A tryptophan sits at the end of a helix in the peptidoglycan binding-like domain-containing protein of Calditerricola satsumensis, with arginines just before it and a short loop just after. This patch is the target site for an antibody Fv. Every structure and outcome described here is a model's prediction, and none comes from an experiment.

The target sequence: MVIDGPLFGYAGVEYRKLVRGDRGSLVVLVQNRLRAAGYYKGSCHGVFDGATEYAVKRFQRAWGLPVTGLIGWQDYVALGLIE

The starting Fv: VH: QVQLQESGPGLVKPSETLSLTCTVSGGSISSGPSILGWIRQPPGKGLEWIGSIARSGITYYNPSLKSRVTISVDTSKNQFSLKMNSMTAADTAVYYCARRVLEFDDDDDDDDDEIKVYWGQGTLVTVSS VL: QSALTQPPSVSGAPGQRVAISCTGSSANIGGGFMVHWYQQLPRTAPKLLIYGNSNRQSGVPDRFSGSQSGTSASLVITGLQPEDEADYFCQSLNNIGGAQVFGTGTKVTVL

Numbering runs sequentially along each chain, without an antibody scheme. Binder residues are marked heavy or light, and all others belong to the target. At the start, heavy Ile35, heavy Tyr60 and light Leu93 surround that tryptophan, Trp63, while the acidic CDR-H3 loop faces Arg58 and Arg61. Each design is made from the best so far, called the parent, and compared with it.

Introduced together, heavy Tyr60→His, heavy Leu102→Phe, heavy Asp108→Tyr and light Gln57→Ala improve predicted binding. In CDR-H2, heavy His60 stays against Trp63, packs against Ala78 and shifts its hydrogen bond from the backbone of Ala78 to that of Val77. In CDR-H3, the broader heavy Phe102 adds Tyr39 and Arg61 to its contacts with Arg58 and Ala62, and heavy Tyr108 settles on Tyr54, which the aspartate only grazed. Light position 57 stays out of contact. Fuller packing may explain the gain, though no single mutation can claim it. This design becomes the parent.

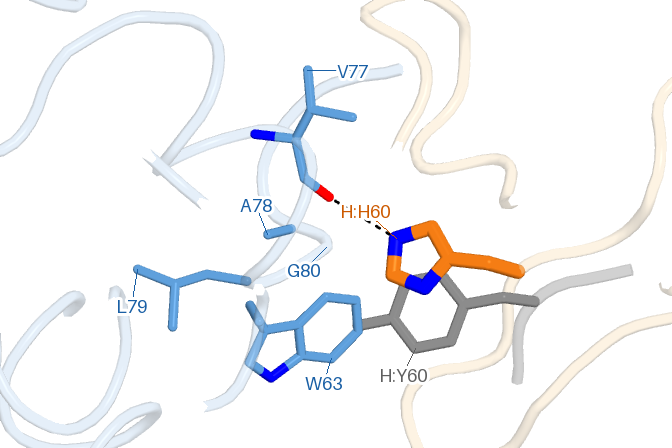
Heavy Tyr60→His near Trp63, Val77 and Ala78, with the old side chain gray, the new one orange and target residues blue. In every panel, a dashed line is a polar contact in that particular model; the discussion ignores those that don't recur across predictions.

Modeling suggests that with heavy Ile58→Ser and light Met34→Asn, the binder loses much of its affinity. In the parent, heavy Ile58 of CDR-H2 rests on Leu79 and Gly80, and light Met34 of CDR-L1 lies against Gly64, their backbones hydrogen-bonded. Shorter, polar side chains plausibly give up that packing, but the variant cannot be placed reliably on the target. The parent stays.

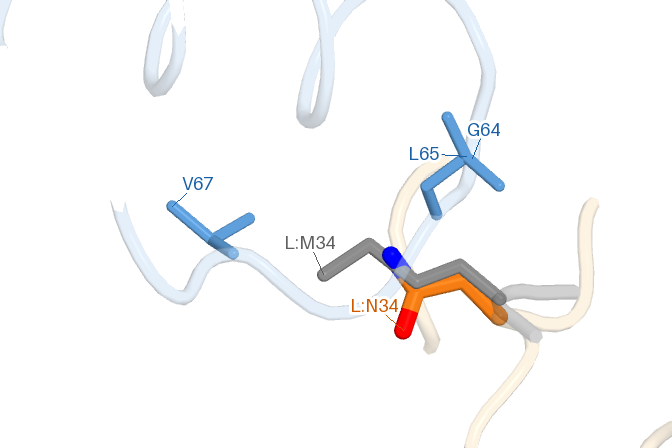
Light Met34→Asn, overlaid on the parent's pose, near Gly64, Leu65 and Val67.

Against the parent, heavy Tyr108→Val is predicted to leave binding about the same. Valine keeps the backbone hydrogen bond to Tyr54 but loses the ring's packing, and heavy Asp109 and heavy Asp110 lose their backbone bonds to that residue. These contacts seem to contribute little, and the mutation is not carried forward.

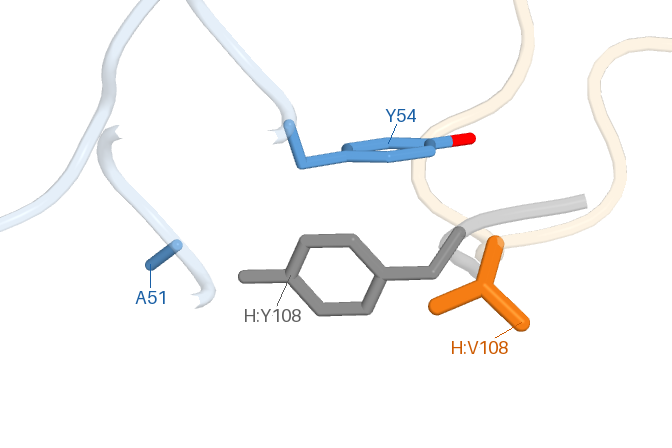
Heavy Tyr108→Val beside Ala51 and Tyr54.

The sequence containing light Gly97→Asn is expected to bind far more loosely. This CDR-L3 glycine only brushes Val77, and the variant has no trustworthy pose, so contacts do not explain the loss. The loop may need glycine's backbone freedom, or may lack room for a side chain. The glycine remains.

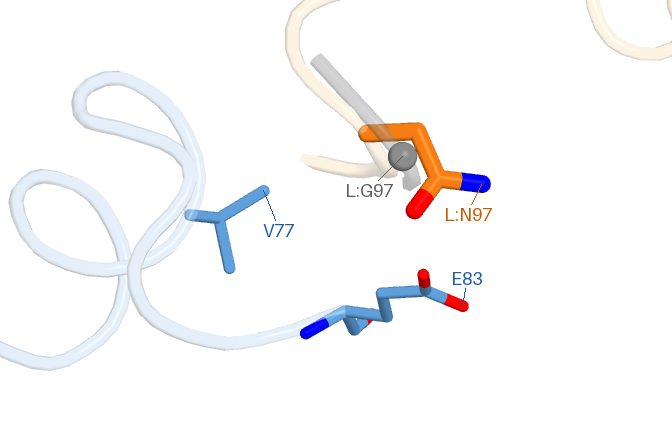
Light Gly97→Asn with Val77 and Glu83.

From what the model says, heavy Phe104→Arg likely diminishes binding sharply. The parent's CDR-H3 ring lies against Tyr39 and Arg58. Arginine would remove that aromatic face and bring a positive charge close to another, a plausible cause, although the model finds no convincing arrangement for the variant. The mutation is dropped.

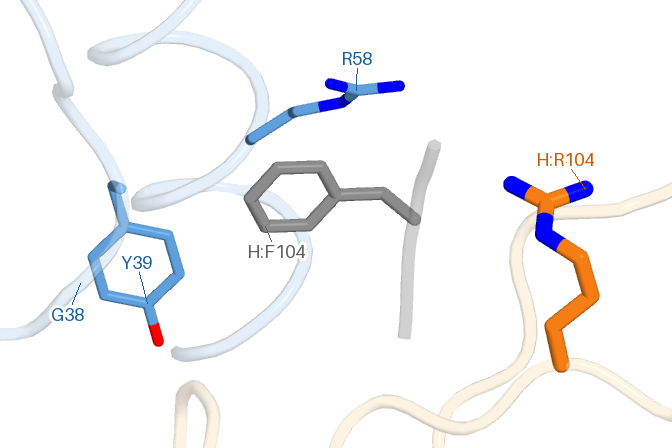
Heavy Phe104→Arg, overlaid on the parent's pose, near Gly38, Tyr39 and Arg58.

If heavy Phe104→Tyr and light Asn95→Tyr go ahead, the parent is predicted to be roughly matched. Heavy Tyr104 keeps a ring on Arg58 and trades packing on Tyr39 for a hydrogen bond to the Gly38 backbone. In CDR-L3, light Tyr95 gives up a backbone hydrogen bond to Gln74 but leans on both Trp73 and Gln74. The exchanges may balance, and the parent is kept.

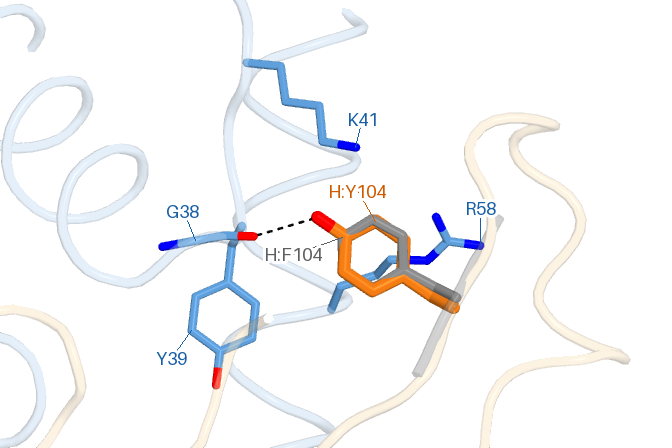
Heavy Phe104→Tyr among Gly38, Tyr39, Lys41 and Arg58.

When introduced into the parent, heavy Asp110→Gly, light Gly31→Asp, light Met34→Ile and light Asn95→Asp severely impair predicted binding. Heavy Gly110 cannot make the aspartate's salt bridge to Arg61. Light Asp31 gains a backbone hydrogen bond to Gln74 but sits near the like charge of Asp75, while light Asp95 nearly lets go of Gln74. Light Ile34 packs along Gly64, Leu65 and Pro66 without the backbone bond to Gly64, and light Phe33 loses its hold on Leu65, Pro66 and Gln74. Any of these changes could contribute, and none is kept.

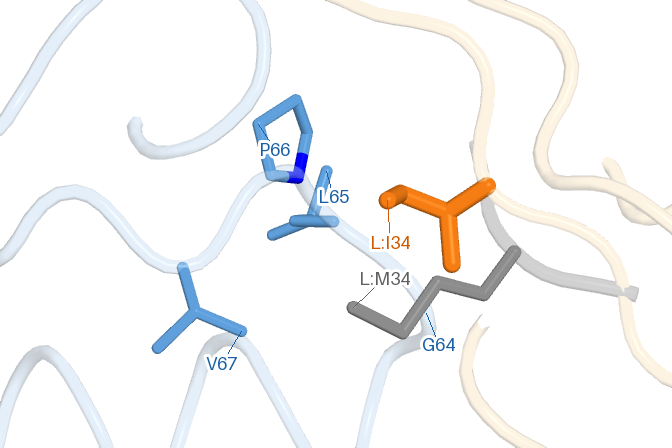
Light Met34→Ile beside Gly64, Leu65, Pro66 and Val67.

Modeling suggests that with light Asn95→Ser and light Gly98→Leu, the binder gains affinity. Light Ser95 loses the backbone bond and most of the contact with Gln74. Light Leu98, replacing a glycine that hardly reached Val77, fits against Trp63, Leu65, Gln74, Val77 and Ala78. Covering this largely nonpolar patch is an appealing explanation, but the design does not separate the mutations. Both enter the new parent.

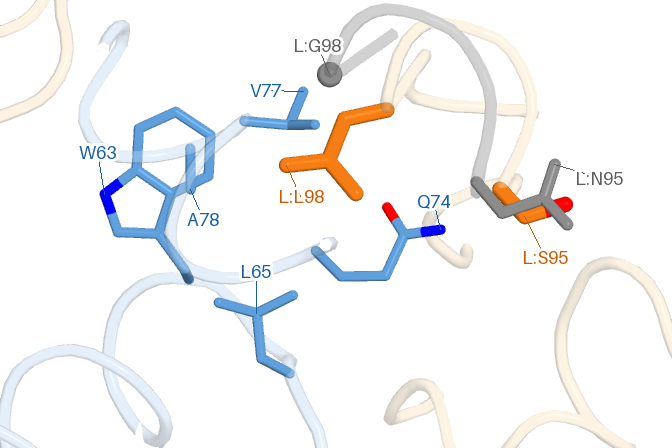
Light Gly98→Leu and light Asn95→Ser with Trp63, Leu65, Gln74, Val77 and Ala78.

Against this parent, the reversions heavy Phe102→Leu and light Leu98→Gly are predicted to leave binding essentially unchanged. Heavy Leu102 loses Tyr39 but holds Arg58, Arg61 and Ala62, and light Gly98 vacates the nonpolar patch. New packing elsewhere, including heavy Ala54 on Trp63 and heavy Asp113 on Arg58, may compensate, or the larger side chains may matter less than their contacts suggest. The parent stands.

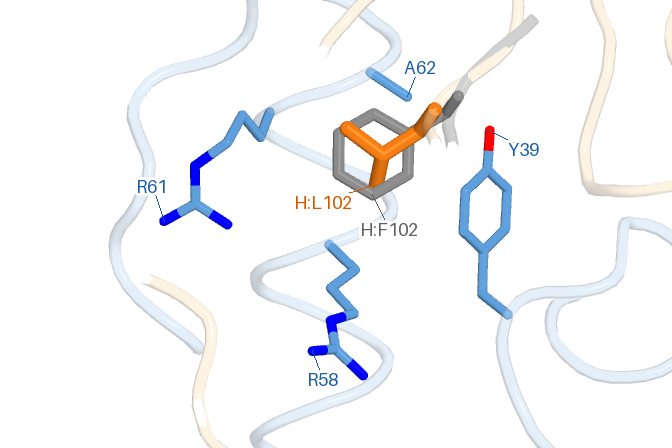
Heavy Phe102→Leu near Tyr39, Arg58, Arg61 and Ala62.

The sequence containing heavy Ala54→Asp is computed to bind more tightly. The CDR-H2 alanine has no stable contact in the parent, and the aspartate only skims Ala37, so the benefit looks indirect. Next door, heavy Arg55 gains hydrogen bonds to the backbones of Arg35 and Ala36, and light Leu93 gains packing on Trp63. Meanwhile heavy Ser56 leaves Ala37, and heavy Ile58 leaves Leu79 and Gly80. The aspartate may help orient heavy Arg55 toward the end of the target helix. This design becomes the parent.

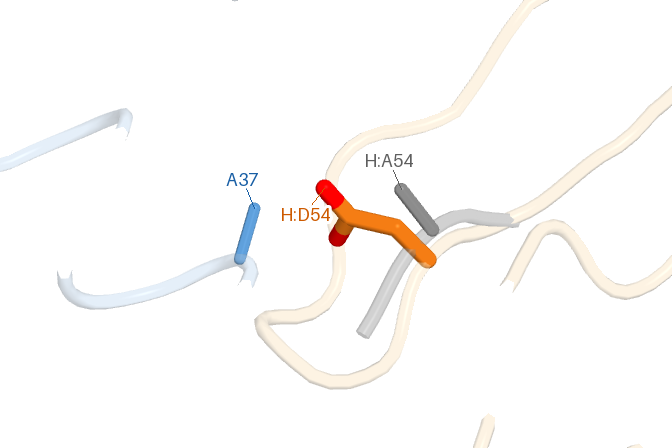
Heavy Ala54→Asp beside Ala37.

According to the model, heavy Pro33→Tyr with heavy His60→Trp likely diminishes binding. The CDR-H1 proline sits on Gly38 and Tyr39, whereas tyrosine spreads across Ala37, Tyr39, Ala62 and Trp63, hydrogen-bonding to the last. Heavy Trp60 keeps the histidine's contacts. Despite gains elsewhere, including a salt bridge from heavy Lys66 to Glu83, heavy Arg55 loses its bond to Arg35 and heavy Ser56 leaves Ala36. The added bulk may displace CDR-H2, and neither mutation is kept.

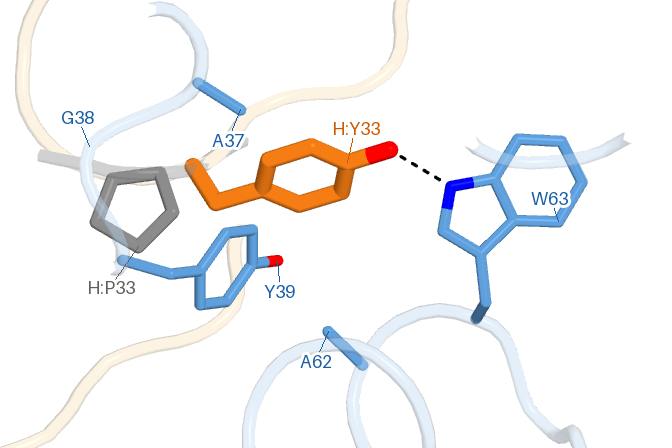
Heavy Pro33→Tyr among Ala37, Gly38, Tyr39, Ala62 and Trp63.

If heavy Phe104→Trp goes ahead, the design is expected to match the parent. The larger ring rests on Arg58 just as phenylalanine does, consistent with a position that wants an aromatic face and tolerates different sizes. Phenylalanine stays.

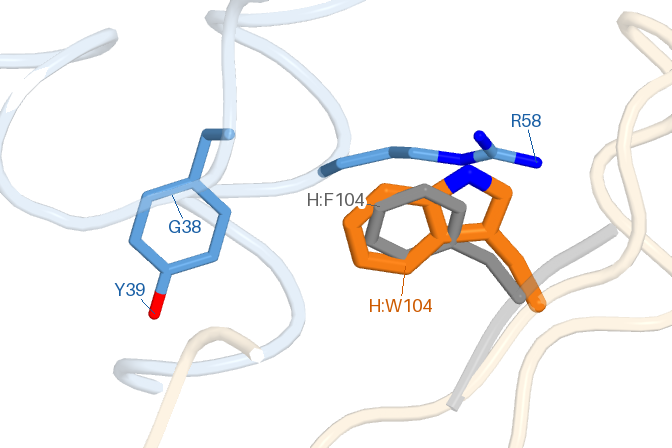
Heavy Phe104→Trp near Gly38, Tyr39 and Arg58.

Introduced together, heavy Arg100→Lys and light Ser95→Asn have no clear effect on predicted binding. In CDR-H3, lysine preserves the arginine's charge and its hydrogen bond to the Ala62 backbone. Light Asn95 recovers its backbone bond to Gln74, while light Leu93 slips off Gly64. The swaps appear conservative, and the parent is retained.

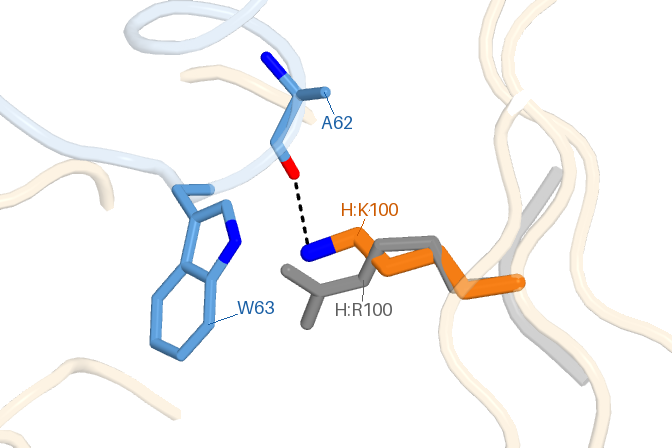
Heavy Arg100→Lys beside Ala62 and Trp63.

Modeling suggests that with heavy Tyr108→Arg and light Gly32→Asn, the binder retains its affinity. Heavy Tyr108 only grazes Tyr54 in this parent, and arginine likewise just skirts Tyr54 and Arg58. In CDR-L1, light Asn32 firms up a glancing contact with Pro66. Both positions seem peripheral, and neither mutation is adopted.

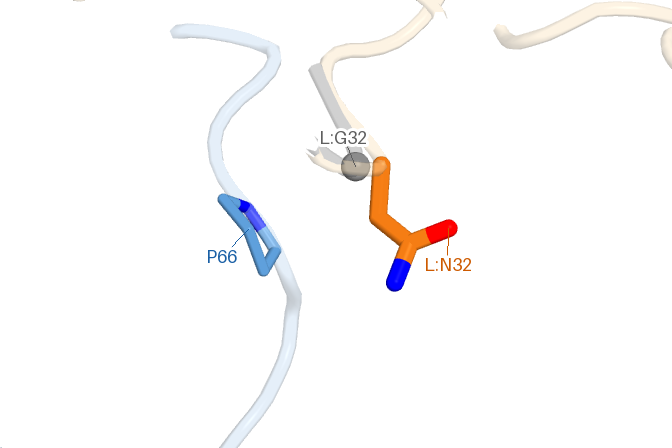
Light Gly32→Asn next to Pro66.

Against the parent, light Leu98→Gly alone is predicted to leave an equally good binder. The leucine's broad packing shrinks to faint contact with Trp63 and Val77, light Leu93 leaves Gly64, and heavy Tyr108 regains a backbone bond to Tyr54. The contacts do not readily explain the tie, which cautions against crediting the earlier gain to leucine alone. The parent keeps it.

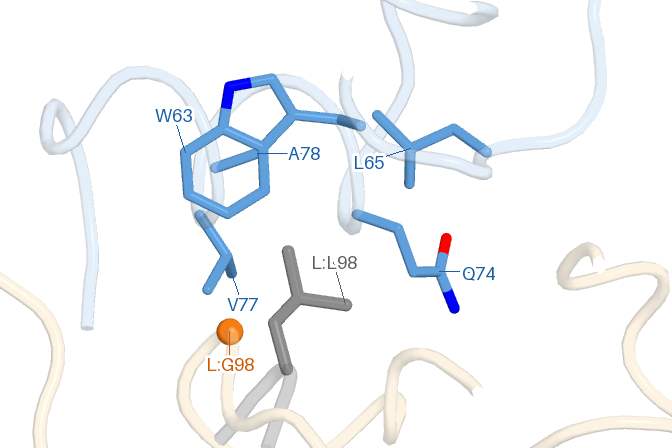
Light Leu98→Gly with Trp63, Leu65, Gln74, Val77 and Ala78.

The sequence containing heavy Arg55→Tyr and heavy Ser56→Asp is modeled to bind more loosely. Heavy Tyr55 retains the bond to the Ala36 backbone and the packing on Ala37, but loses the bond to Arg35. Heavy Asp56 exchanges packing on Ala36 for a salt bridge with Arg33. Arginine may suit the exposed carbonyls of a helix end better than tyrosine, though either mutation could be responsible. Both are dropped.

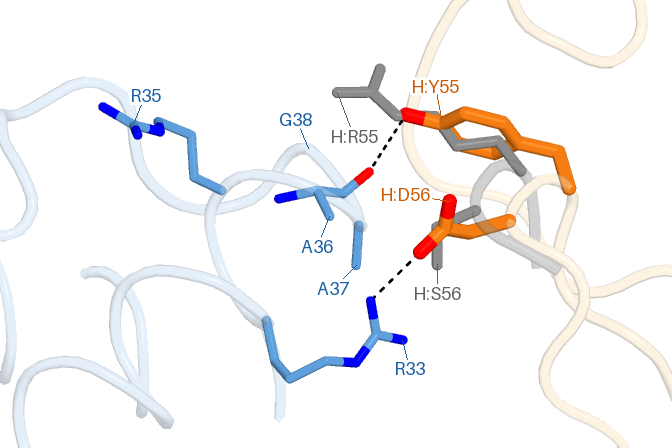
Heavy Arg55→Tyr and heavy Ser56→Asp near Arg33, Arg35, Ala36 and Ala37.

From what the model says, heavy Asp110→Glu likely has little effect on binding. The longer acid keeps the salt bridge to Arg61 and adds some packing against it, suggesting that charge matters more here than reach. The parent is unchanged.

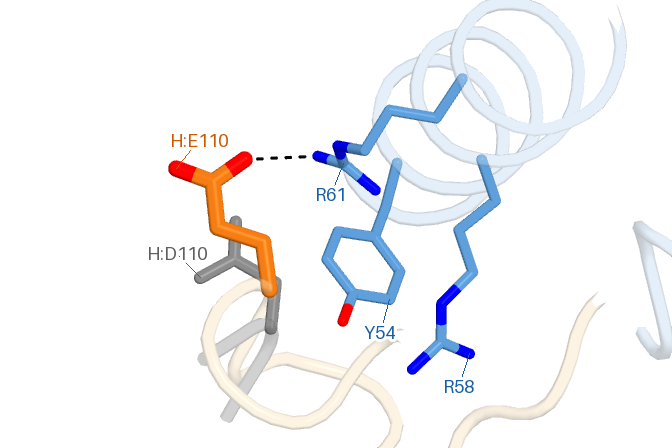
Heavy Asp110→Glu with Tyr54, Arg58 and Arg61.

The best design overall is the parent established by heavy Ala54→Asp. It also carries heavy Tyr60→His, heavy Leu102→Phe, heavy Asp108→Tyr, light Gln57→Ala, light Asn95→Ser and light Gly98→Leu. It is predicted to bind far better than the starting Fv, with a confidently modeled interface.

Its sequence: VH: QVQLQESGPGLVKPSETLSLTCTVSGGSISSGPSILGWIRQPPGKGLEWIGSIDRSGITHYNPSLKSRVTISVDTSKNQFSLKMNSMTAADTAVYYCARRVFEFDDDYDDDDDEIKVYWGQGTLVTVSS VL: QSALTQPPSVSGAPGQRVAISCTGSSANIGGGFMVHWYQQLPRTAPKLLIYGNSNRASGVPDRFSGSQSGTSASLVITGLQPEDEADYFCQSLNSIGLAQVFGTGTKVTVL

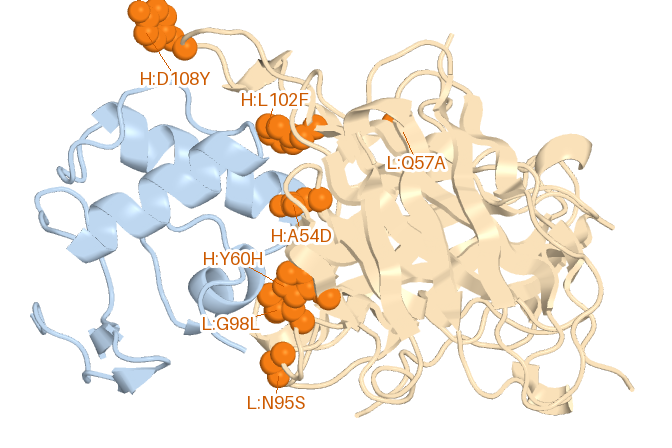
The whole final complex, with the target pale blue, the binder pale orange and side chains that differ from the start as orange spheres.

For this target, the predictions favor a binder that surrounds Trp63 with nonpolar or ring-shaped side chains, here heavy Ile35, heavy His60 and light Leu93. Along the adjoining loop, light Phe33 covers Leu65 and Pro66, and light Met34 pairs backbones with Gly64. Arg58 and Arg61 call for both packing and opposite charge: an aromatic ring at heavy 104, phenylalanine or leucine at heavy 102, and acids at heavy 110 and heavy 113. Positive hydrogen-bond donors suit the helix ends, with arginine or lysine at heavy 100, and heavy Arg55 accompanied by heavy Asp54. Heavy 108, light 95 and light 98 allow more freedom.

The predictions argue most directly against arginine at heavy 104 and asparagine in place of light Gly97. On the less specific evidence of combined mutations, they also disfavor small polar residues at heavy 58 and light 34, extra bulk at heavy 33 and heavy 60 together, replacing the heavy Arg55 and heavy Ser56 pair, and placing an acid near Asp75 while removing one from Arg61.